# Side-chain replacements in a helical minibinder against Hcp

Hcp, the tube protein of the type VI secretion system in Pseudomonadota, offers a binder a face of β-strands and adjoining loops. Serine, threonine and amide side chains are interspersed there with nonpolar groups. The chemical problem is to cover this surface closely while compensating its polar atoms for the water they lose.

Target sequence: MAVDIHLKIQSIPGESQNEGHKEEMEILAWSWGLTQSGTMHSGTGGGAGKVGIQDISFTKYTDNASPLLVLCACKGEHLPEVILSVRKAAGTSPIDYYTITLKDVLVSSYSTGGSGGEDRFTENFSLNFASFHIQYKIQDAAGNAKAGTEAKWNIPANKSV

Starting binder: SERRRRELARLRMKRANYEMQIAATEERARRGGDPRVVRAQRELAAFLKRLRQRVAERIRALQ

Modelled complex:
Amino acid sequence: MAVDIHLKIQSIPGESQNEGHKEEMEILAWSWGLTQSGTMHSGTGGGAGKVGIQDISFTKYTDNASPLLVLCACKGEHLPEVILSVRKAAGTSPIDYYTITLKDVLVSSYSTGGSGGEDRFTENFSLNFASFHIQYKIQDAAGNAKAGTEAKWNIPANKSV
Amino acid sequence: SERRRRELARLRMKRANYEMQIAATEERARRGGDPRVVRAQRELAAFLKRLRQRVAERIRALQ
């Protein structure tokens, strides 16, 4: 079955052959989140606290992108844009229903390992970024994609915390 | 100092977020499905635990 999660970095090609995502990295698992420290219990009016935005983390098989990811991490190289695309699995007309576009990105960690007897080994890495844009598409009863909702956020540049 | 207190607060939020992500990732793995995906979820959870440990070490160093 074809992989339904892709990560595109212009300078770091992967090995995907999926239509619409050729030469992108195929992703096995990913995780991301944020936490708001604000409370509705404080004083006069509810107060928004500070949002803590995590780096996004991935698991994929080692592929052509792997040495380039390592170099980017070593150099602290600036990546202008990274796009995560999630499409609906196992359908006659698959759609990219969930997209996260990241701007001003760096590879913030990388780890890998393997065991004897495995045909492919995996790696994990994370990305730090200055802004994100999340887009969701609605799938109608006929399976066609149409515009849904979106969120766009610019994280203040602050390297000391 | 104020800078140290702000950094501790941010690190504690980061640790708490990793804890939530780890729990969610492990739950996805327990649900089963394609064995390759289950294994990838477990590896991601392990990776997130290592990232959480680095944050915990940083917190300890600032306390």

The binder had 63 residues and met Hcp through two helices. Each round made replacements in the best design so far, called the baseline, and was compared with it. All structures and binding effects described here, however believable, were computed rather than measured.

## Round 1

The replacement p.Leu48Lys was predicted to destabilize the complex severely. Leu48, in binder helix 2, had only grazed Hcp Ser31 and Ser57, yet the lysine variant could not be placed reliably on the target. So little contact did not explain the loss, although the leucine may have supported the binder's own fold. The starting design remained the baseline.

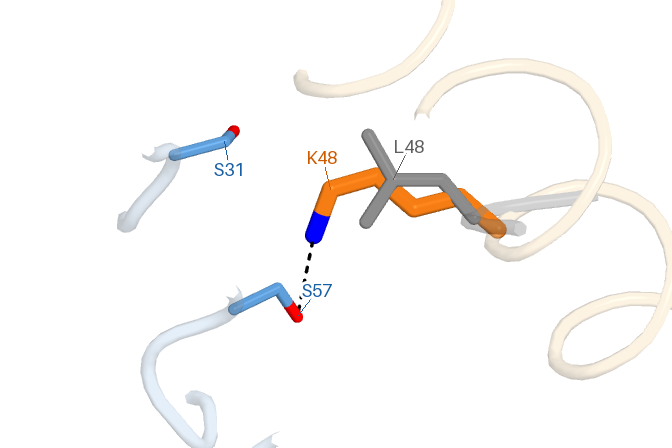
The site of p.Leu48Lys with Hcp Ser31 and Ser57; in the close-ups, old side chains are gray, new ones orange and target residues blue. The close-ups each come from a single predicted structure, whose polar contacts are dashed; a bond that most other predictions lack is treated as absent in the text.

## Round 2

With p.Gln41Leu, predicted affinity increased. The helix 2 glutamine had scarcely reached Hcp Ala29, whereas leucine packed against it, and an alanine methyl group plausibly suited a hydrocarbon partner better than an amide. Binder Gln21 also shifted, exchanging a hydrogen bond to the Hcp Trp32 backbone for one to Gln54. The variant became the baseline.

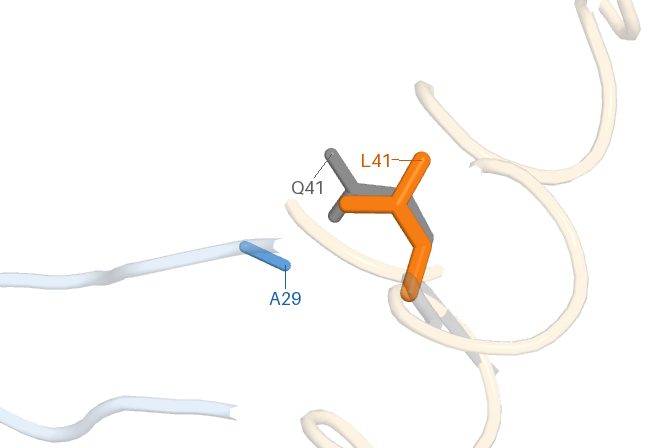
The replacement p.Gln41Leu beside Hcp Ala29.

## Round 3

Together, p.Asn17Glu, p.Glu43Asp and p.Leu44Tyr were predicted to be highly damaging, and were dropped. No dependable binding arrangement emerged. Binder Asn17, in helix 1, had hydrogen-bonded to Hcp Thr35 and the Gly52 backbone, while Leu44, in helix 2, had nestled among Hcp Ala29, Trp30, Ser31, Ser57 and Phe58. Glutamate lacks the amide's hydrogen-bond donor and tyrosine may have been too bulky, but neither effect was isolated.

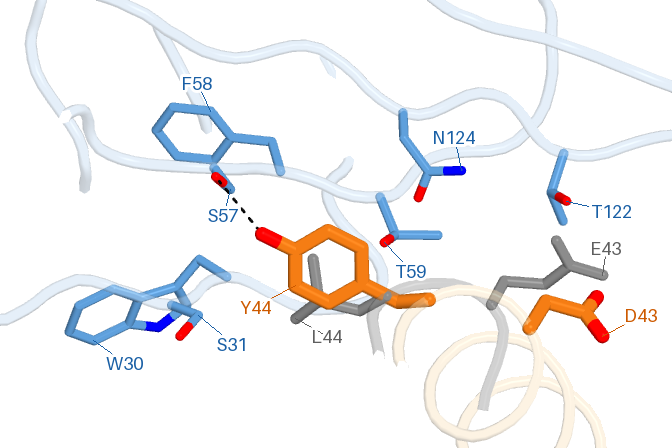
The replacements p.Leu44Tyr and p.Glu43Asp with Hcp Trp30, Ser31, Ser57, Phe58, Thr59, Thr122 and Asn124.

## Round 4

The replacement p.Gln21Arg was predicted to be tolerated, with no clear gain. At this helix 1 position, arginine kept the glutamine's hydrogen bonds to Hcp Ser31 and Gln54 and added bonds to Ser57 and the backbone of Ser31 and Asp55. The cost of desolvating and ordering a long, charged side chain may have offset these additions. The baseline kept Gln21.

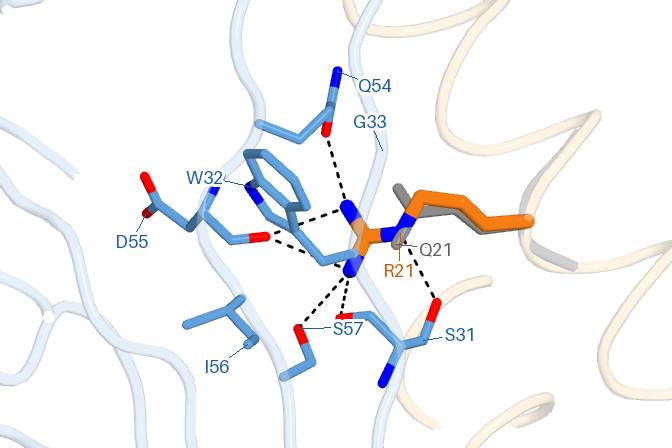
The replacement p.Gln21Arg among Hcp Ser31, Trp32, Gly33, Gln54, Asp55 and Ser57.

## Round 5

Predicted affinity was far lower with p.Lys14Arg, p.Asn17Ser and p.Leu44Pro, none of which was retained. The binder's position on Hcp became uncertain. Proline lacks the backbone NH needed within a helix and could have distorted helix 2 where it met Hcp Trp30 and Phe58. Serine may also have been too short to reproduce the bonds of binder Asn17.

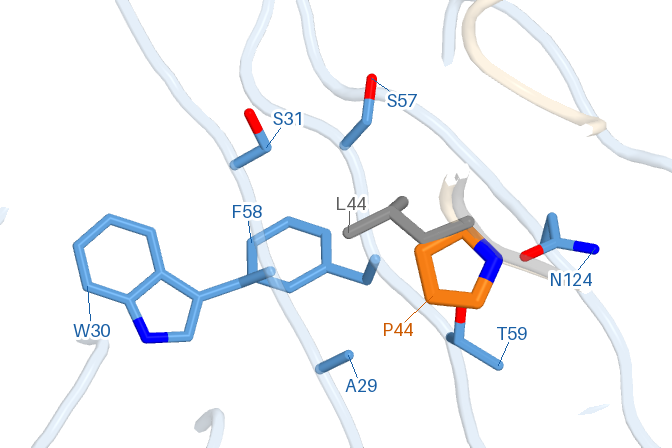
The replacement p.Leu44Pro, laid onto the earlier design's pose, with Hcp Ala29, Trp30, Ser31, Ser57 and Phe58.

## Round 6

The modelled interaction got weaker with p.Arg36Leu, p.Glu43His and p.Leu51Ile, all in helix 2. Leucine 36 removed a positive charge from beside Hcp Arg120, and histidine 43 packed on Hcp Thr122, both apparently useful changes. Isoleucine 51 made only faint contact, as leucine had, and binder Gln21 lost its bond to Hcp Gln54. The contacts offered no clear cause, and the baseline stood.

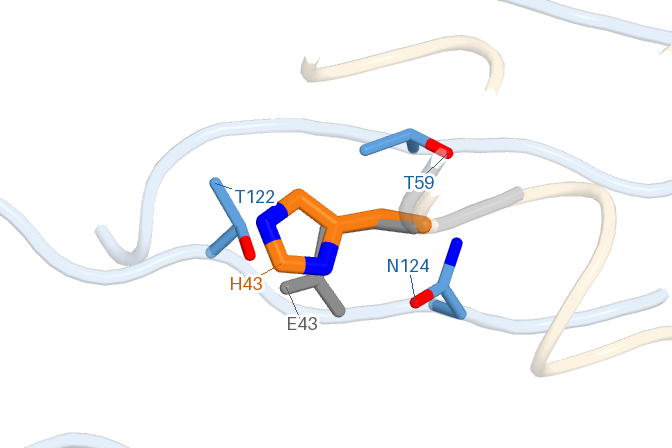
The replacement p.Glu43His near Hcp Thr59, Thr122 and Asn124.

## Round 7

Combining p.Tyr18Leu, p.Leu41Met and p.Glu43Gln decreased predicted affinity. In helix 1, leucine largely gave up the tyrosine's packing on Hcp Gln54. In helix 2, methionine still covered Hcp Ala29 and glutamine gained a hydrogen bond to Hcp Thr122. The lost ring contact or the greater flexibility of methionine may have outweighed that bond. The set was discarded.

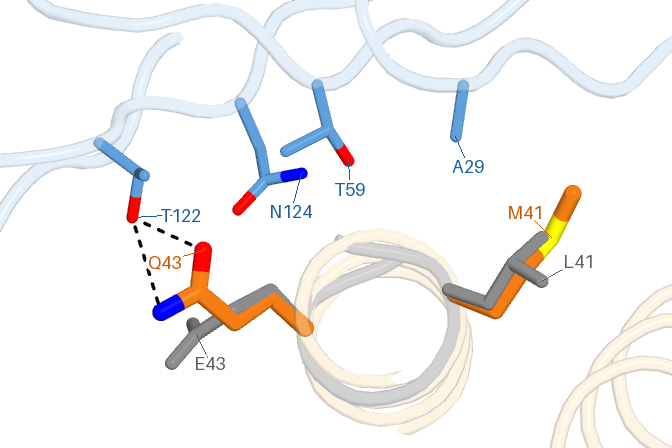
The replacements p.Glu43Gln and p.Leu41Met with Hcp Ala29, Thr59, Thr122 and Asn124.

## Round 8

The set p.Arg28Ala, p.Leu41Arg and p.Leu44Val was predicted to destabilize the complex greatly and was not kept. No trustworthy model of the bound state resulted. Binder Arg28 had only brushed Hcp Trp30, making the other replacements likelier causes. Arginine put a charge where leucine had covered Hcp Ala29, and the shorter, β-branched valine may have underfilled the space beside Hcp Phe58.

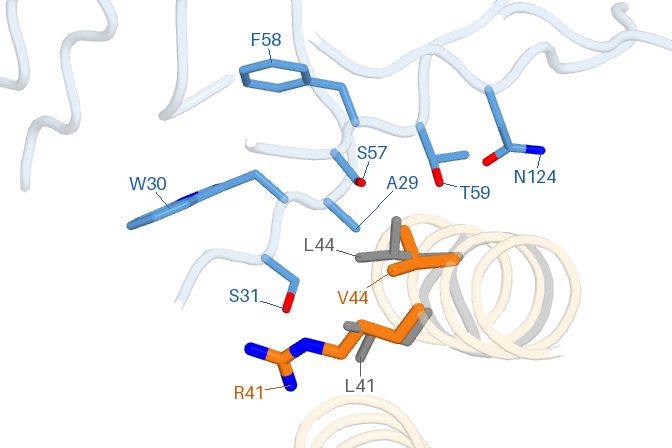
The replacements p.Leu44Val and p.Leu41Arg, overlaid on the earlier design's pose, with Hcp Ala29, Trp30, Ser31, Ser57 and Phe58.

## Round 9

Predicted affinity was essentially unchanged by p.Arg50Tyr. The helix 2 arginine had hydrogen-bonded to Hcp Ser111, whereas tyrosine found no consistent partner. That bond therefore seemed to contribute little, perhaps because water could serve the serine equally well. Arg50 stayed in the baseline.

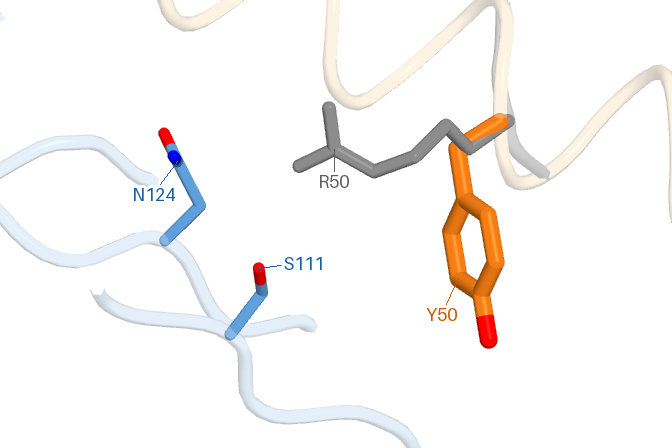
The replacement p.Arg50Tyr near Hcp Ser111 and Asn124.

## Round 10

The replacement p.Arg10Met was predicted to stabilize the complex. The helix 1 arginine had made no lasting contact, but methionine lay against Hcp Lys50 and Gly52. A neutral chain can pack along a lysine's methylene groups without repelling its charge, which may explain the gain. Binder Asn17 and Gln21 also regained hydrogen bonds to the backbone of Hcp Leu34 and Trp32, respectively. Met10 was carried forward.

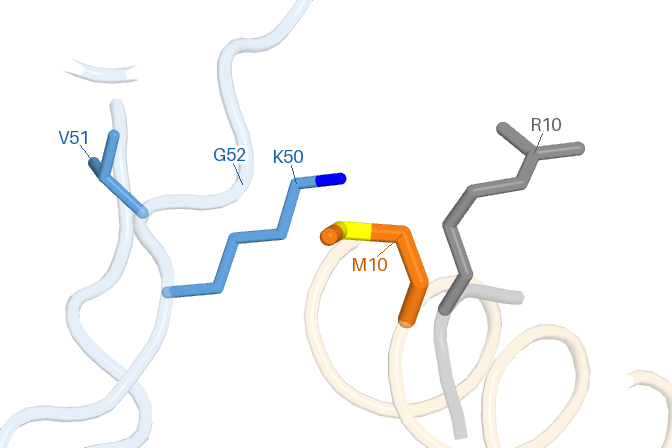
The replacement p.Arg10Met beside Hcp Lys50, Val51 and Gly52.

## Round 11

With p.Ala9Glu, p.Lys14Ala and p.Glu43Asp, the modelled interaction got stronger. Aspartate 43 hydrogen-bonded to Hcp Thr122, which glutamate had only skimmed, and glutamate 9 came just within reach of Hcp Ser37. Binder positions 14 and 18 lost most of their contact with Hcp Gln54. The new bond or the binder's reduced positive charge may have helped, but their shares could not be separated. All three entered the baseline.

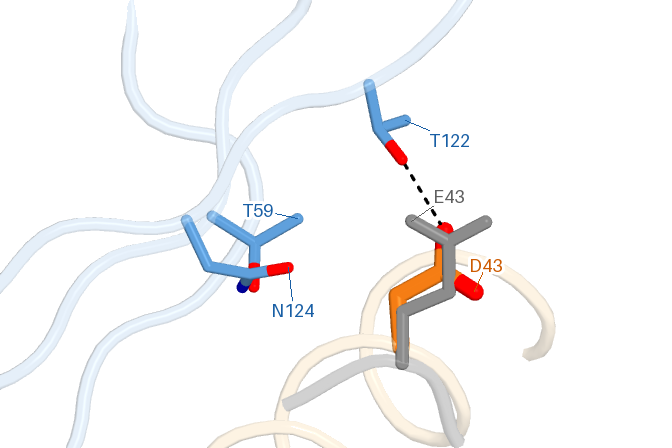
The replacement p.Glu43Asp with Hcp Thr59, Thr122 and Asn124.

## Round 12

A large decrease in predicted affinity followed p.Met13Gln, p.Ala40Tyr and p.Leu44Val, leaving the baseline unchanged. The binder could not be positioned with confidence. Its Ala40 had sat against Hcp Leu28 and Thr59, probably leaving little room for a ring, and its Met13 had packed on Hcp Thr35 and Ser37. Valine again shortened position 44, so several contact patches were altered at once.

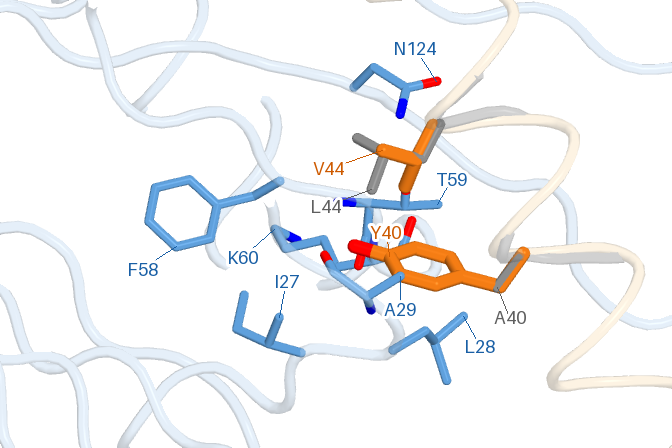
The replacements p.Leu44Val and p.Ala40Tyr, superposed on the earlier design's pose, with Hcp Leu28, Ala29, Phe58, Thr59 and Asn124.

## Round 13

On its own, p.Gln21Lys made predicted affinity much lower, and it was set aside. Lysine still packed on Hcp Ser31 and Trp32 and reached the Asp55 backbone, but the hydrogen bonds to Ser31 and the Trp32 backbone disappeared. Binder Asn17 also lost its bond to the Hcp Leu34 backbone. A compact ammonium group seemed unable to span the partners available to an amide or to arginine's broad guanidinium.

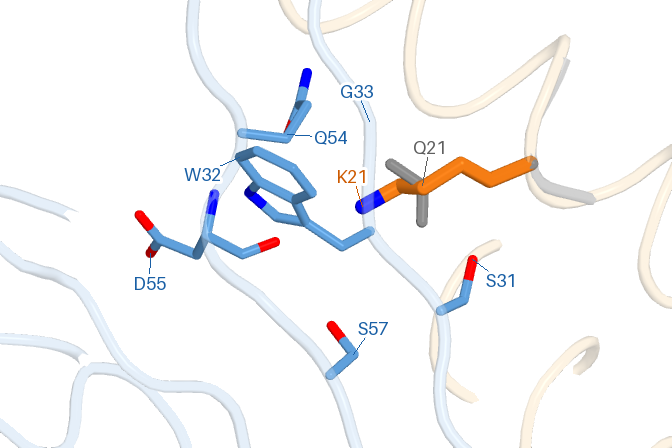
The replacement p.Gln21Lys among Hcp Ser31, Trp32, Gly33, Gln54, Asp55 and Ser57.

## Round 14

The replacement p.Gln21Phe was predicted to be strongly damaging. The ring packed on Hcp Trp32, Gly33 and Gln54 but could not hydrogen-bond, and binder Asn17 loosened from Hcp Gly33 and Leu34. New contacts from helix 2 to Hcp Ser109 and Ser111 did not compensate. Taken with arginine and lysine, this suggested that position 21 needed to bond with Hcp Ser31 and the nearby backbone. Gln21 was retained.

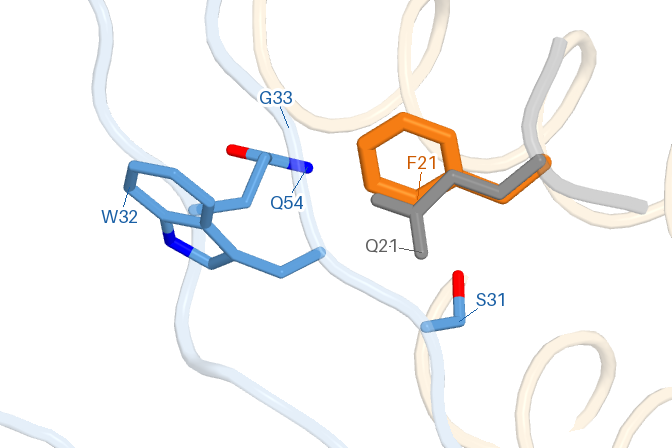
The replacement p.Gln21Phe against Hcp Ser31, Trp32, Gly33 and Gln54.

## Round 15

The modelled interaction became far weaker with p.Arg3Ile, p.Ala14Leu and p.Phe47Ala, and the baseline was kept. No well-defined complex was obtained. Binder Arg3 and Ala14 had made little or no contact, whereas Phe47, in helix 2, had spread across Hcp Ser57, Asn124, Phe125 and Ser126. Removing that ring was the likeliest cause, although it was not tested alone.

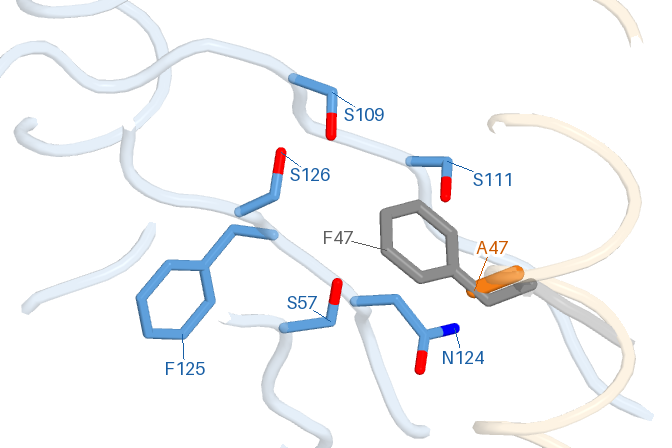
The replacement p.Phe47Ala with Hcp Ser57, Ser109, Ser111, Asn124, Phe125 and Ser126.

## Round 16

Predicted affinity decreased with p.Arg36Tyr, p.Asp43Glu and p.Phe47Leu, so none was adopted. Leucine 47 kept contact with Hcp Asn124 and Phe125 but no longer covered Ser57 or Ser126. Glutamate 43 bonded to Hcp Asn124 in place of Thr122, and tyrosine 36 hardly met Hcp Tyr61. A flat ring may have covered these strands better than a branched aliphatic chain.

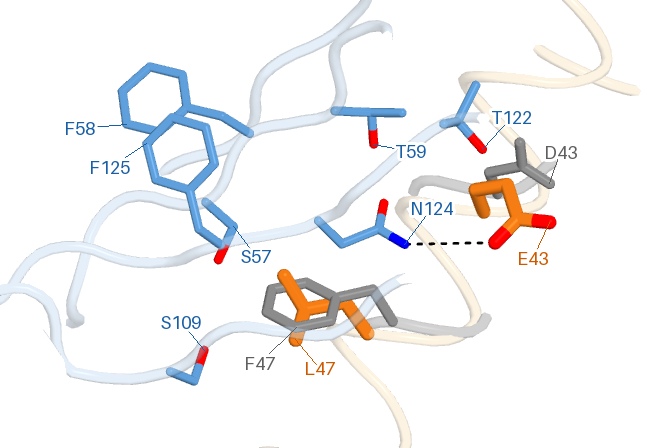
The replacements p.Phe47Leu and p.Asp43Glu with Hcp Ser57, Thr59, Thr122, Asn124 and Phe125.

## Round 17

The replacement p.Met13Arg was predicted to destabilize the complex. Arginine preserved the packing on Hcp Thr35 and Ser37 and added a hydrogen bond to the Ser37 backbone. One helical turn away, however, binder Asn17 lost its bond to Hcp Thr35 and its packing on Leu34. That disturbance, or the positive charge brought toward Hcp Lys50, may have cost more than the new bond returned. Met13 stayed.

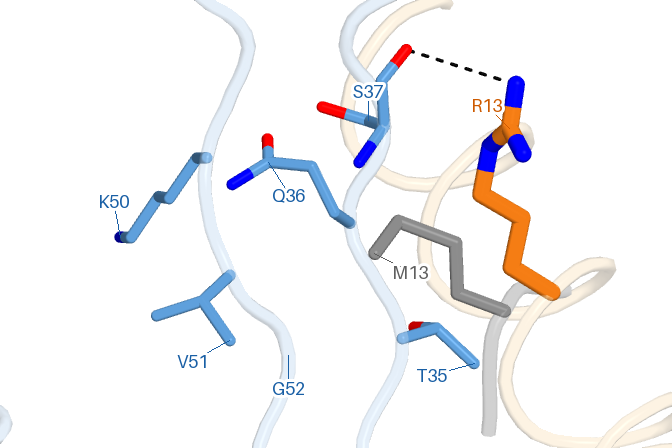
The replacement p.Met13Arg near Hcp Thr35, Gln36, Ser37, Lys50, Val51 and Gly52.

## Round 18

For p.Ala14Met, p.Arg28Glu and p.Leu51Lys, predicted affinity was much lower, and the baseline held. Methionine 14 packed on Hcp Gln54, position 28 remained out of steady contact, and lysine 51 gained a salt bridge to Hcp Asp55 and hydrogen bonds to Ser109 and Ser126. These additions did not account for the outcome. Desolvation of the lysine, or loss of leucine packing within the binder, may have dominated.

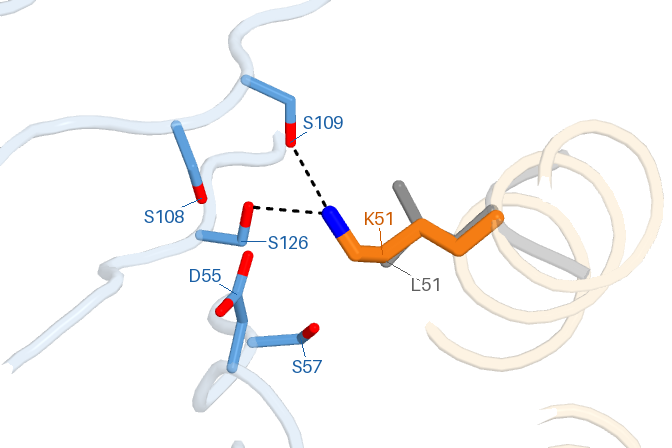
The replacement p.Leu51Lys with Hcp Asp55, Ser57, Ser109 and Ser126.

## Round 19

The combination of p.Arg36Ile, p.Val37Leu and p.Asp43Glu was predicted to be advantageous and became the baseline. Leucine 37 reached Hcp Met1, with which valine had made no steady contact. Isoleucine 36 removed the like charge near Hcp Arg120 and lightly touched Leu28 and Tyr61, while glutamate 43 gave up the bond to Hcp Thr122. Added nonpolar contact and reduced repulsion were plausible contributors, although earlier sets that removed Arg36 had lowered predicted affinity.

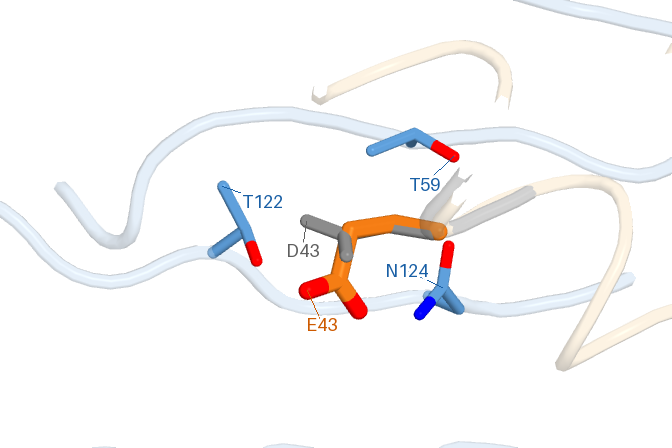
The replacement p.Asp43Glu near Hcp Thr59, Thr122 and Asn124.

## The resulting design

The round 19 design was the best overall, with a confidently modelled interface and a predicted affinity far above that of the starting binder. It carried p.Ala9Glu, p.Arg10Met, p.Lys14Ala, p.Arg36Ile, p.Val37Leu and p.Gln41Leu, while position 43 had returned to glutamate.

Final binder: SERRRRELEMLRMARANYEMQIAATEERARRGGDPILVRALRELAAFLKRLRQRVAERIRALQ

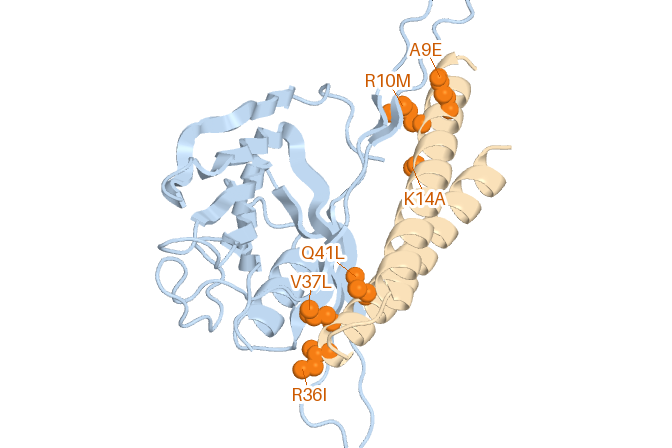
The whole final complex, with Hcp in pale blue, the binder in pale orange and side chains that differ from the start as orange spheres.

## What the predictions favor at this site

On binder helix 1, the predictions favored neutral, flexible side chains at positions 10 and 13, against Hcp Lys50 and the Thr35 to Ser37 segment, followed by precise hydrogen bonding. Binder Gln21 bonded to Hcp Ser31 and the Trp32 backbone, and arginine was the only tolerated alternative tried. Binder Asn17 bonded to Hcp Thr35 and the Leu34 backbone, though it was never replaced alone.

On helix 2, they favored nonpolar packing: leucine at 41 by Hcp Ala29, a small residue at 40 against Hcp Leu28, leucine at 44 between Hcp Trp30 and Phe58, and an aromatic ring at 47 over Hcp Asn124 to Ser126. Support for positions 40, 44 and 47, as for Ile36 and Leu37, came only from combined replacements. Position 43 accepted either acidic residue, and position 50 did not require its hydrogen bond.

The predictions argued against positive charge at binder positions 10, 13 and 48, against lysine or phenylalanine at 21 and, less directly, against lysine at 51 or any change to Leu44. Added hydrogen bonds and salt bridges often brought no predicted gain, so the computed preference was for extending nonpolar contact while preserving the bonds of binder Asn17 and Gln21.